Side chains at a nanobody interface with a Flavobacterium protein

The target is a nuclear transport factor 2 family protein from Flavobacterium, possibly a single domain of it. The site spans strands, loops and part of a helix, and the binder is a nanobody of 116 residues.

Target sequence: MKIIIKFRFPMSNTIPRTHQDVILQAEIELLKALTNNDKELLEKVIHEDIVYTNENGETFIGRNKLQINDMKVMNITFLEILEREINIFNNVAIVNTLEKRDGTFLGIAFKANYRVTRTWKFYGKRWLLIAASTVLI

Starting nanobody: QVQLQESGGGLVQPGGSLRLSCAASGDISNILAYGWYRQSPGKQRELVATILNDGRIFHVYSVKGRFTISRENAKNAWYLQMNSLKPEDTGVYYCHAVDRSLIPSWGQGTQVTVSS

Folding the sequences together gives this model.
């Protein structure tokens, strides 16, 4: 089961697109790619030198080291955002979420809530994910 | 499919240590991951630690710094060193292996009891 974030956008009052809207869209694309196991999209939105710390405090450096590149290890089938805060610092955005995730780890079903911090950086044409950390709640 | 046998469980006082061993027999050439799970009475079986064939290690947060998983390739065995044991670590510990097709093998379980 998949939760689709539904938004309503007041078109008449939005003269320029806000940085928050751009980061929200990047977040939506990332989370959709995670739940659809879209490895090609993940490689386009995740910086090759990403720093990721998992719920156990284990740090992985490099996109090719992430569990999300190995579907047999980690497969997220459902993701719901319970809380989201976006803080933008010029060309860097820090997103904090409370997430409910369902999936499998090495074929074994799990359901868990996570506090997640993701760091995005603008690279001239697009925002790339450069860091993420997760805490099991 | 492989057959797994645990050993090393028992009764220990709080603060003590135990070392669990899992021995695998059969064809292990296709194994993706080697692990330990535990189940306390009235609770679901939970991951304790796992080590992948490429050396990546995962622990549940509650055992980080206290438990260490290791693998001895020459013996087709893996181990769980359990230090600073607490009463909440009490449960049945199962060794686990999963192949690249995600077909699991489980041991029969070994009881670990942390009590004074």
């Amino acid at each position: 089961m998949k939760i689709i974030i539904k938004f309503r956008f007041p078109m008449s009052n939005t003269i320029p697109r806000t940085h928050q809207d751009v980061i929200l869209q990047a977040e939506i694309e990332l989370l959709k790619a995670l739940t659809n196991n879209d490895k090609e999209l993940l490689e386009k939105v995740i910086h090759e030198d990403i720093v990721y710390t998992n719920e156990n405090g284990e740090t992985f450096i490099g996109r090719n080291k992430l569990q999300i590149n190995d579907m047999k290890v980690m497969n997220i089938t459902f993701l719901e955002i319970l809380e989201r805060e976006i803080n933008i610092f010029n060309n860097v955005a820090i997103v904090n979420t409370l997430e409910k995730r369902d999936g499998t780890f090495l074929g074994i079903a799990f359901k868990a809530n996570y506090r997640v911090t993701r760091t995005w950086k603008f690279y001239g044409k697009r925002w790339l994910l450069i860091a993420a950390s997760t805490v099991l709640i | 499919q492989v057959q797994l046998q645990e050993s090393g469980g028992g009764l220990v006082q709080p603060g003590g240590s135990l070392r669990l061993s899992c021995a695998a027999s059969g064809d292990i050439s296709n194994i993706l991951a080697y692990g330990w799970y535990r189940q306390s009475p009235g609770k679901q079986r939970e991951l304790v630690a796992t080590i992948l064939n490429d050396g990546r290690i995962f622990h549940v947060y509650s055992v980080k710094g206290r438990f260490t998983i290791s693998r001895e390739n020459a013996k087709n065995a893996w181990y769980l060193q359990m230090n600073s044991l607490k009463p909440e670590d009490t449960g049945v510990y199962y060794c686990h292996a999963v192949d690249r097709s995600l077909i699991p093998s489980w041991g029969q379980g070994t009881q670990v009891t942390v009590s004074s």

Numbering runs sequentially along each chain and follows no antibody scheme. On the target, the site includes Gly57, Glu58, Phe60, Phe105 and Ile108 in strands, Gln67 in a helix, and Asn56, Asp70, Lys72, Val73, Leu106 and Gly107 in loops. All structures and binding outcomes here are computed, and none has been checked by experiment.

Each round makes one replacement in the current lead, initially the starting nanobody, and compares the two. CDR1, CDR2 and CDR3 are the nanobody's binding loops.

What happens on changing arginine 100 to aspartate? This CDR3 arginine forms a backbone hydrogen bond with the target's Lys72. The replacement comes out ahead in the prediction and becomes the current lead. Aspartate keeps the hydrogen bond, so the likely benefit is electrostatic: a negative side chain now sits near the positive lysine.

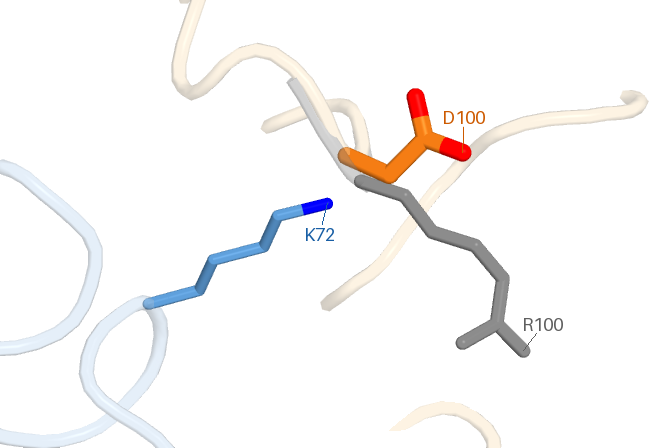
Arginine 100 to aspartate beside Lys72, with the old side chain in gray, the new one in orange and the target in blue. Only one of the repeated predictions is pictured each time, with dashes for its possible hydrogen bonds; a bond that most other predictions lack is treated as absent in the text.

How does phenylalanine 58 to glycine fare? In CDR2, the ring rests against the target's Phe60, Gln67 and Phe105. Computed binding goes down sharply, and the lead stands. The nanobody can no longer be placed reliably on the target. Glycine has no side chain, so it probably leaves a gap among these residues and may also loosen the loop.

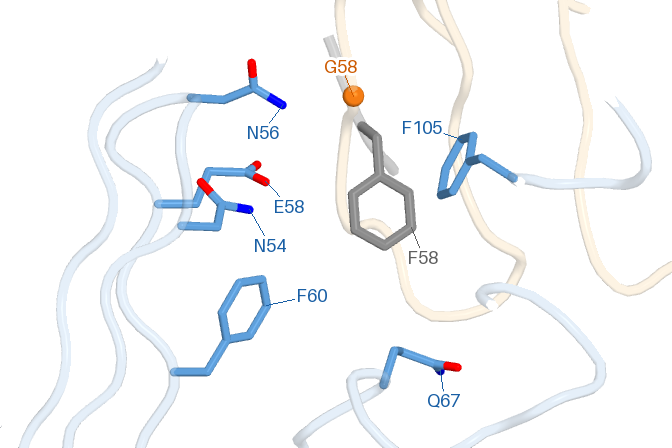
Phenylalanine 58 to glycine, with target residues including Phe60, Gln67 and Phe105.

What does leucine 102 to asparagine do? This CDR3 leucine lies against the target's Lys72, Leu106 and Gly107. The change is computed to be unfavorable and is dropped. Asparagine only grazes those residues, probably because a polar amide is a poor match for their nonpolar parts. Elsewhere, binder Arg56 gains a salt bridge to target Asp70 and binder Val98 meets target Leu106, without making up the loss.

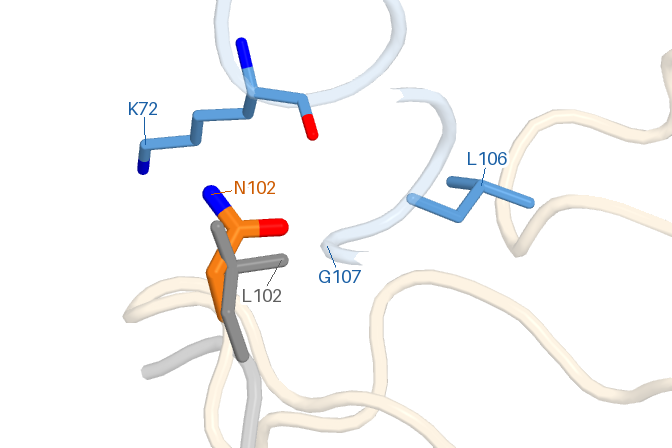
Leucine 102 to asparagine, with the target's Lys72, Leu106 and Gly107.

What follows from arginine 56 to glycine? In the current lead, this CDR2 arginine just brushes the target's Lys65, Leu66, Gln67 and Val73. The variant comes out far behind in the prediction and is set aside. Its model settles on no dependable binding position. Such light contacts do not explain the loss, though glycine does rule out the salt bridge to Asp70 seen in the previous variant.

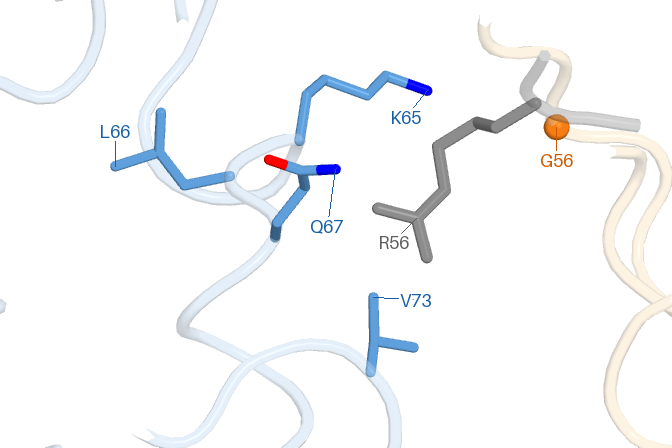
Arginine 56 to glycine, with the target's Lys65, Leu66, Gln67 and Val73.

How does phenylalanine 58 to leucine compare? The CDR2 ring contacts the target's Phe60, Gln67 and Phe105. Computed binding goes down, so phenylalanine stays. Of these partners, leucine keeps only Phe105. Binder Thr50 also loses target Phe105, binder Tyr61 its packing with target Asn56, and binder Lys64 a hydrogen bond to the backbone of target Gly57. Leucine is hydrophobic, but seems to lack the breadth to span this patch.

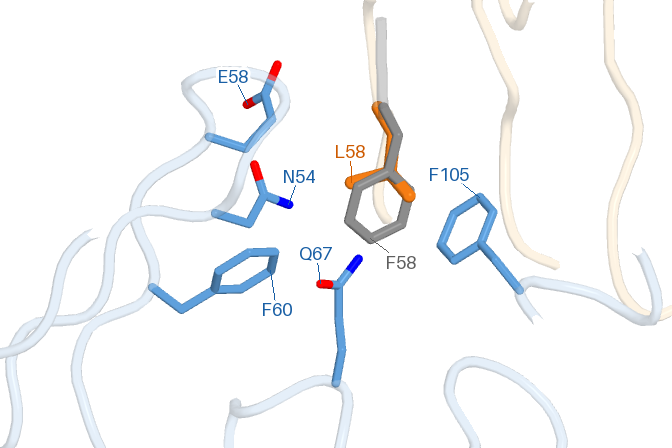
Phenylalanine 58 to leucine, with target residues including Phe60, Gln67 and Phe105.

What is the effect of leucine 32 to tyrosine? This CDR1 leucine sits against the target's Lys72 and Leu106. The replacement is computed to be favorable and joins Asp100 in the current lead. Tyrosine keeps both contacts and adds a hydrogen bond to target Asp70, so a ring tipped with a hydroxyl appears to suit this partly nonpolar, partly charged spot.

The surroundings shift too. Binder Arg56 forms a salt bridge with Asp70, while binder Leu47 and Phe58 gain contact with target Phe105 and Val73, respectively. Binder Thr50 and Leu52 give up those same partners, and binder Tyr61 loses its packing with target Asn56. The new hydrogen bond may therefore be only part of the reason.

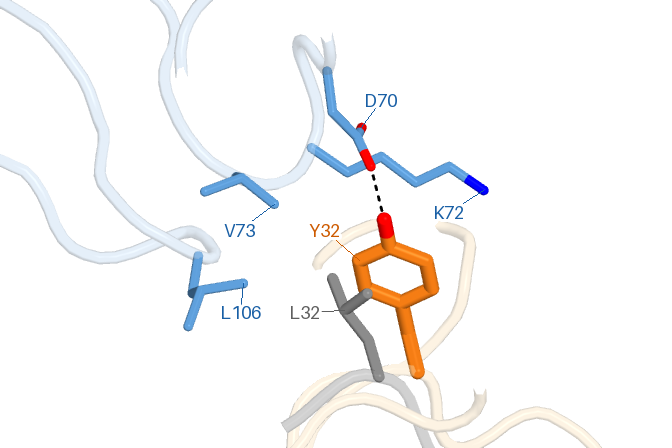
Leucine 32 to tyrosine, with the target's Asp70, Lys72, Val73 and Leu106.

With Tyr32 in place, what comes of aspartate 100 to arginine? In the current lead, this CDR3 aspartate makes both a backbone hydrogen bond and a salt bridge with target Lys72. Computed binding goes down steeply, and aspartate is retained. Arginine makes only glancing contact with the lysine. Binder contacts around target Asn56, Gly57 and Phe105 rearrange, and binder His96 loses target Ile108. Together with the opening round, this suggests that Lys72 favors an opposite charge here.

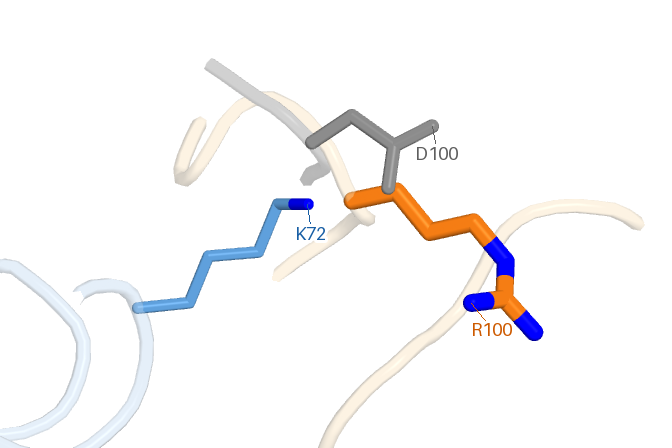
Aspartate 100 to arginine, with the target's Lys72.

Where does threonine 50 to arginine lead? This small CDR2 residue touches target Leu106. The change is computed to be strongly unfavorable and is discarded. The nanobody is modeled in a different position, where the arginine contacts target Phe78, pairs with target Asp102 and lies near the like charge of target Lys100. A long, charged side chain probably cannot fit the original nonpolar spot.

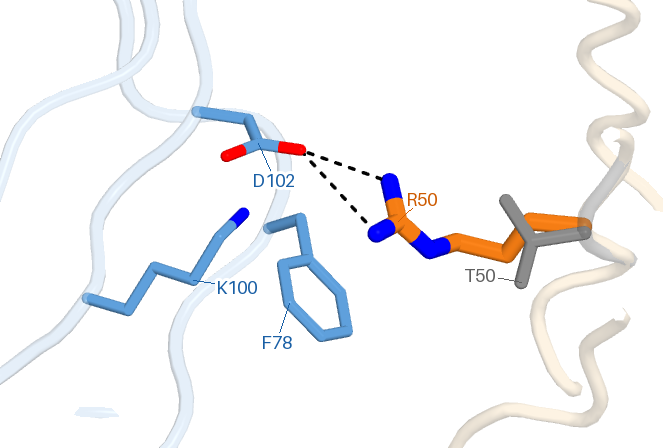
Threonine 50 to arginine, with the old binder laid onto the new pose and the target's Phe78, Lys100 and Asp102.

What about phenylalanine 58 to tyrosine? The CDR2 ring now lies against the target's Glu58, Phe60, Gln67, Val73 and Phe105. Tyrosine comes out ahead in the prediction, giving a current lead with Tyr32, Tyr58 and Asp100. It touches the same residues, so the contacts do not explain the gain. The hydroxyl may suit the polar edge of the patch, although no new hydrogen bond appears.

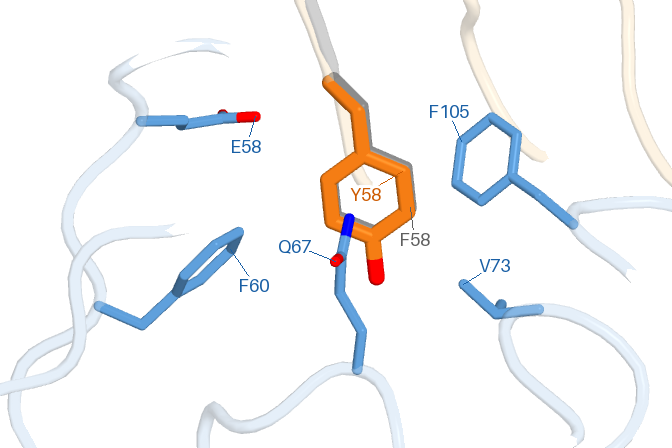
Phenylalanine 58 to tyrosine, with the target's Glu58, Phe60, Gln67, Val73 and Phe105.

How does the design respond to tyrosine 58 to isoleucine? The tyrosine covers the target patch of Glu58, Phe60, Gln67, Val73 and Phe105. This variant falls far behind in the prediction and is not kept. Isoleucine loses Phe60 and only skims the others, while binder His59 loses its backbone hydrogen bond to target Glu58. As with leucine, a branched side chain seems unable to stand in for a flat ring.

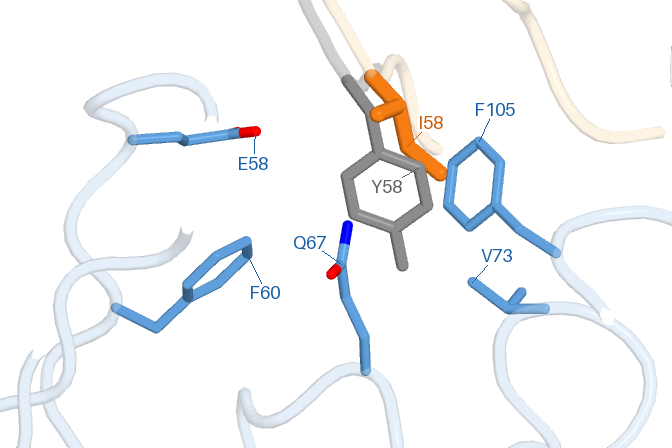
Tyrosine 58 to isoleucine, with the target's Glu58, Phe60, Gln67, Val73 and Phe105.

What does histidine 96 to leucine bring? At the base of CDR3, this histidine contacts target Ile108. Computed binding goes down by a wide margin, leaving the lead unchanged. Leucine still reaches Ile108, but binder Val98 loses target Leu106 and binder Asp100 loses its salt bridge to target Lys72. The histidine may help hold CDR3 in the shape those contacts require.

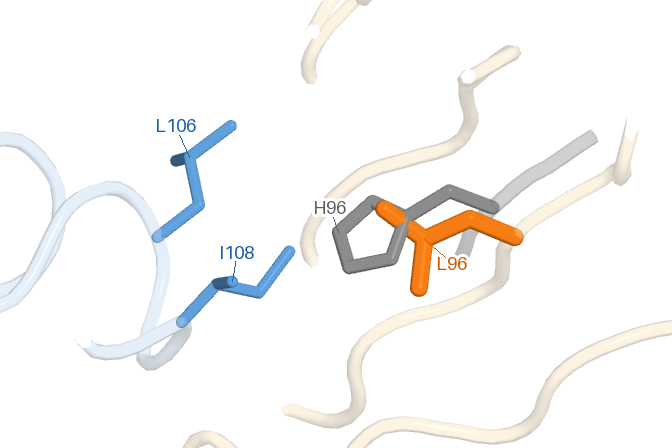
Histidine 96 to leucine, with the target's Leu106 and Ile108.

How does arginine 56 to tyrosine turn out? This CDR2 arginine makes a salt bridge with target Asp70 in the current lead. The replacement is computed to be very unfavorable, and arginine remains. No trustworthy arrangement of the complex emerges. Tyrosine lacks the positive charge, and its rigid ring may fit poorly where a flexible chain lay.

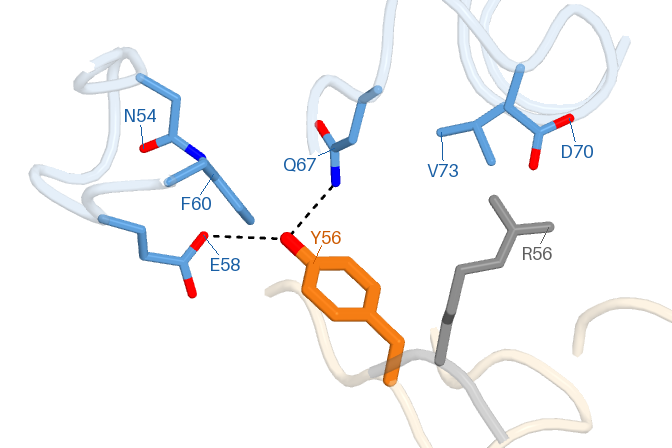
Arginine 56 to tyrosine, with target residues including Gln67, Asp70 and Val73.

What happens with serine 101 to asparagine? This CDR3 serine has no consistent contact with the target. Computed binding is about the same, and the lead keeps serine. Asparagine finds no lasting partner either, which is probably why exchanging these small polar residues matters little.

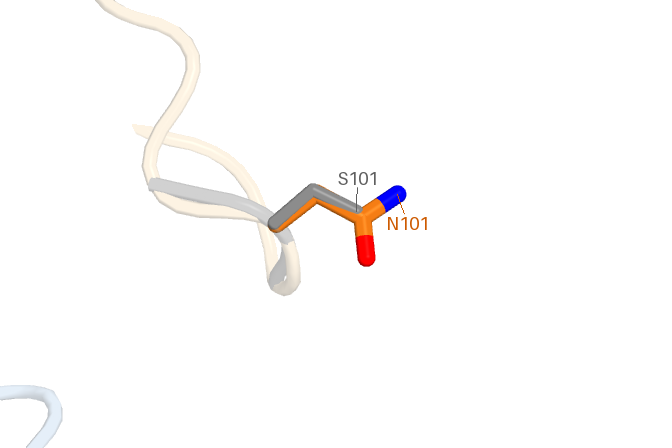
Serine 101 to asparagine, with no target residue close enough to be drawn.

What is the result of arginine 56 to lysine? The CDR2 arginine pairs with target Asp70. Lysine comes out behind in the prediction and is not adopted. It holds no stable contact with the target despite its positive charge. Arginine's longer reach and broad guanidinium group probably matter, although lysine costs less than glycine or tyrosine did.

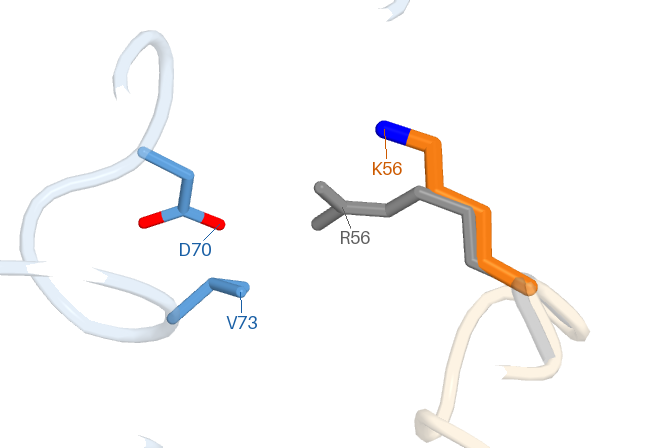
Arginine 56 to lysine, with the target's Asp70 and Val73.

How does tyrosine 58 to serine perform? The CDR2 ring spans the target's Glu58, Phe60, Gln67, Val73 and Phe105. Computed binding drops a long way, so tyrosine stays. Serine makes a hydrogen bond to target Glu58 but gives up the ring's packing. A hydroxyl alone appears to be little compensation for the lost surface.

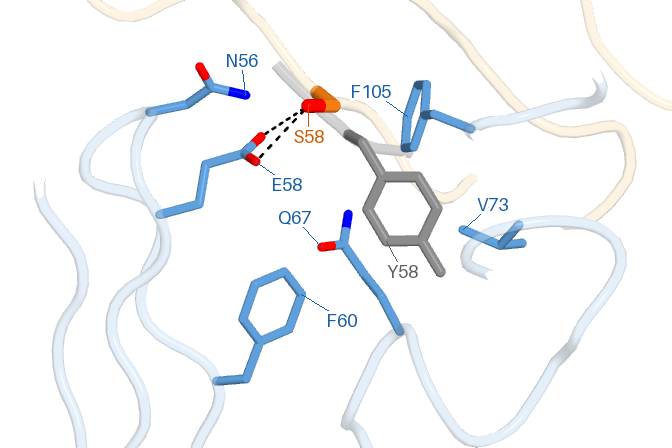
Tyrosine 58 to serine, with target residues including Glu58, Phe60 and Phe105.

What comes of tyrosine 58 to lysine? The tyrosine's target neighbors include the acidic Glu58 as well as Phe60, Gln67, Val73 and Phe105. The change is computed to be highly unfavorable, and the lead holds. The nanobody's placement becomes uncertain. Any attraction to the glutamate is presumably outweighed by losing the ring and putting a charge among nonpolar residues.

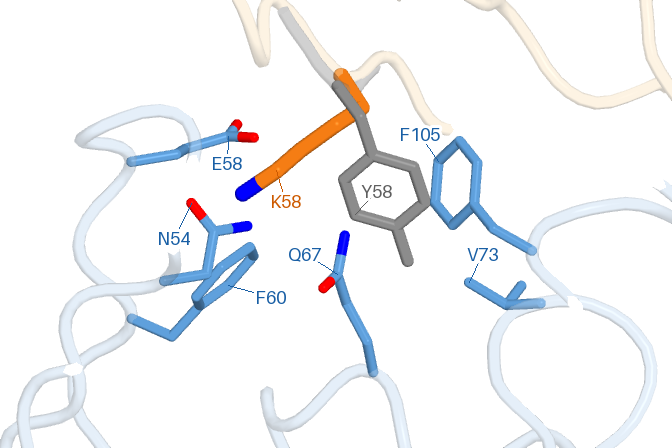
Tyrosine 58 to lysine, with the variant laid onto the earlier design's pose and target residues including Glu58, Phe60 and Phe105.

What does isoleucine 57 to glutamate change? This CDR2 isoleucine has only slight contact with target Glu58. The two designs come out roughly level in the prediction, and isoleucine is kept. Glutamate stays just as peripheral, which may be why its negative charge carries no clear penalty.

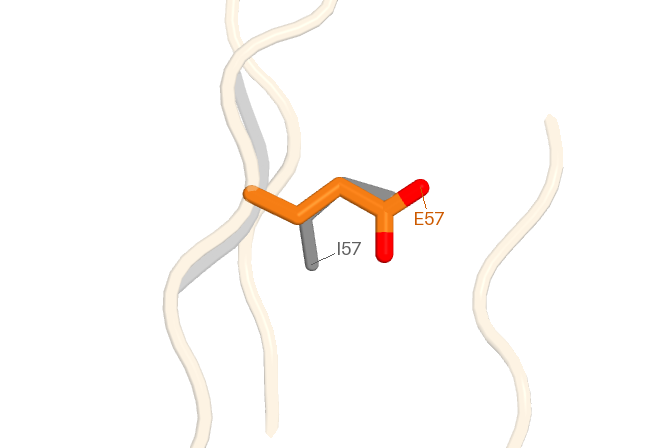
Isoleucine 57 to glutamate, with no target residue near enough to be drawn.

How does tyrosine 58 to histidine fare? The CDR2 tyrosine rests on the target's Glu58, Phe60, Gln67, Val73 and Phe105. Histidine comes out far behind in the prediction and is set aside. It forms hydrogen bonds with target Glu58 and Gln67 and lies against Phe60 and Gln67, but misses Val73 and Phe105. Binder Val60 also loses target Asn56. This smaller, more polar ring seems unable to cover the hydrophobic side of the patch.

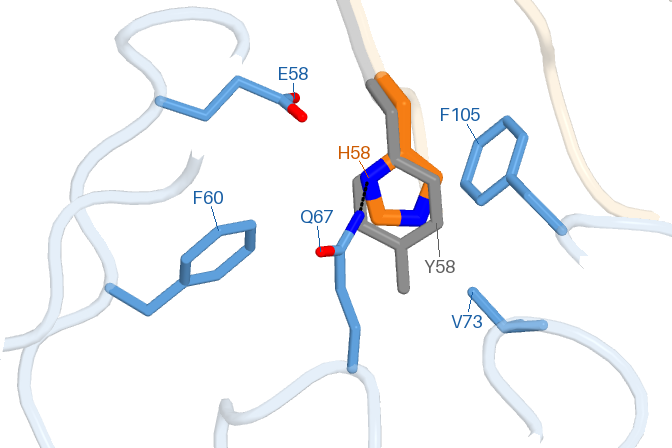
Tyrosine 58 to histidine, with the target's Glu58, Phe60, Gln67, Val73 and Phe105.

The best design overall carries arginine 100 to aspartate, leucine 32 to tyrosine and phenylalanine 58 to tyrosine. It comes out far ahead of the starting nanobody in the prediction, and its interface is modeled with confidence.

Final nanobody: QVQLQESGGGLVQPGGSLRLSCAASGDISNIYAYGWYRQSPGKQRELVATILNDGRIYHVYSVKGRFTISRENAKNAWYLQMNSLKPEDTGVYYCHAVDDSLIPSWGQGTQVTVSS

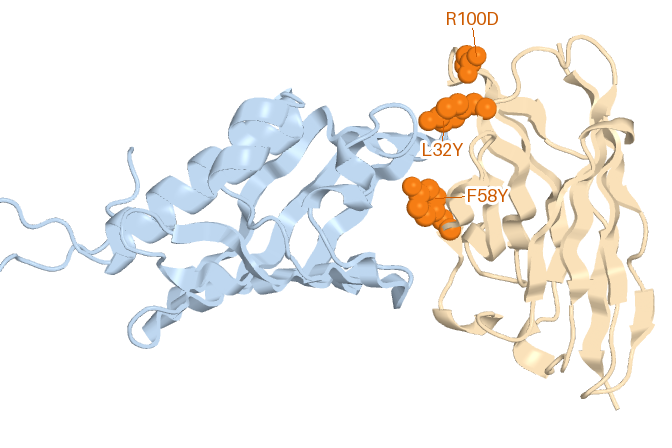
The whole final complex, with the target in pale blue, the binder in pale orange and the side chains that differ from the start as orange spheres.

For this target, the predictions favor a large aromatic ring at binder position 58, preferably tyrosine, across the target's Glu58, Phe60, Gln67, Val73 and Phe105. They also favor partners for the target's charged loop residues: binder Tyr32 and Arg56 for Asp70, and binder Asp100 for Lys72. Binder position 102 does better with nonpolar leucine than with asparagine, and His96 appears to support CDR3.

The remaining modeled contacts include binder Ala33, Thr50, Leu52 and Val98 around target Leu106, binder Leu47 against target Phe105, and binder Tyr37 and Trp106 against target Ile108. Binder residues 59 to 61 add packing and backbone hydrogen bonds along target residues 56 to 58. Of these binder positions, only 50 is varied here. Binder positions 57 and 101 each tolerate the replacement tried.

The predictions argue against small, branched or charged side chains or histidine at binder position 58, against arginine at 50 or 100, against leucine at 96, and against giving up Arg56, even for lysine. They favor new hydrogen bonds where the existing packing is preserved.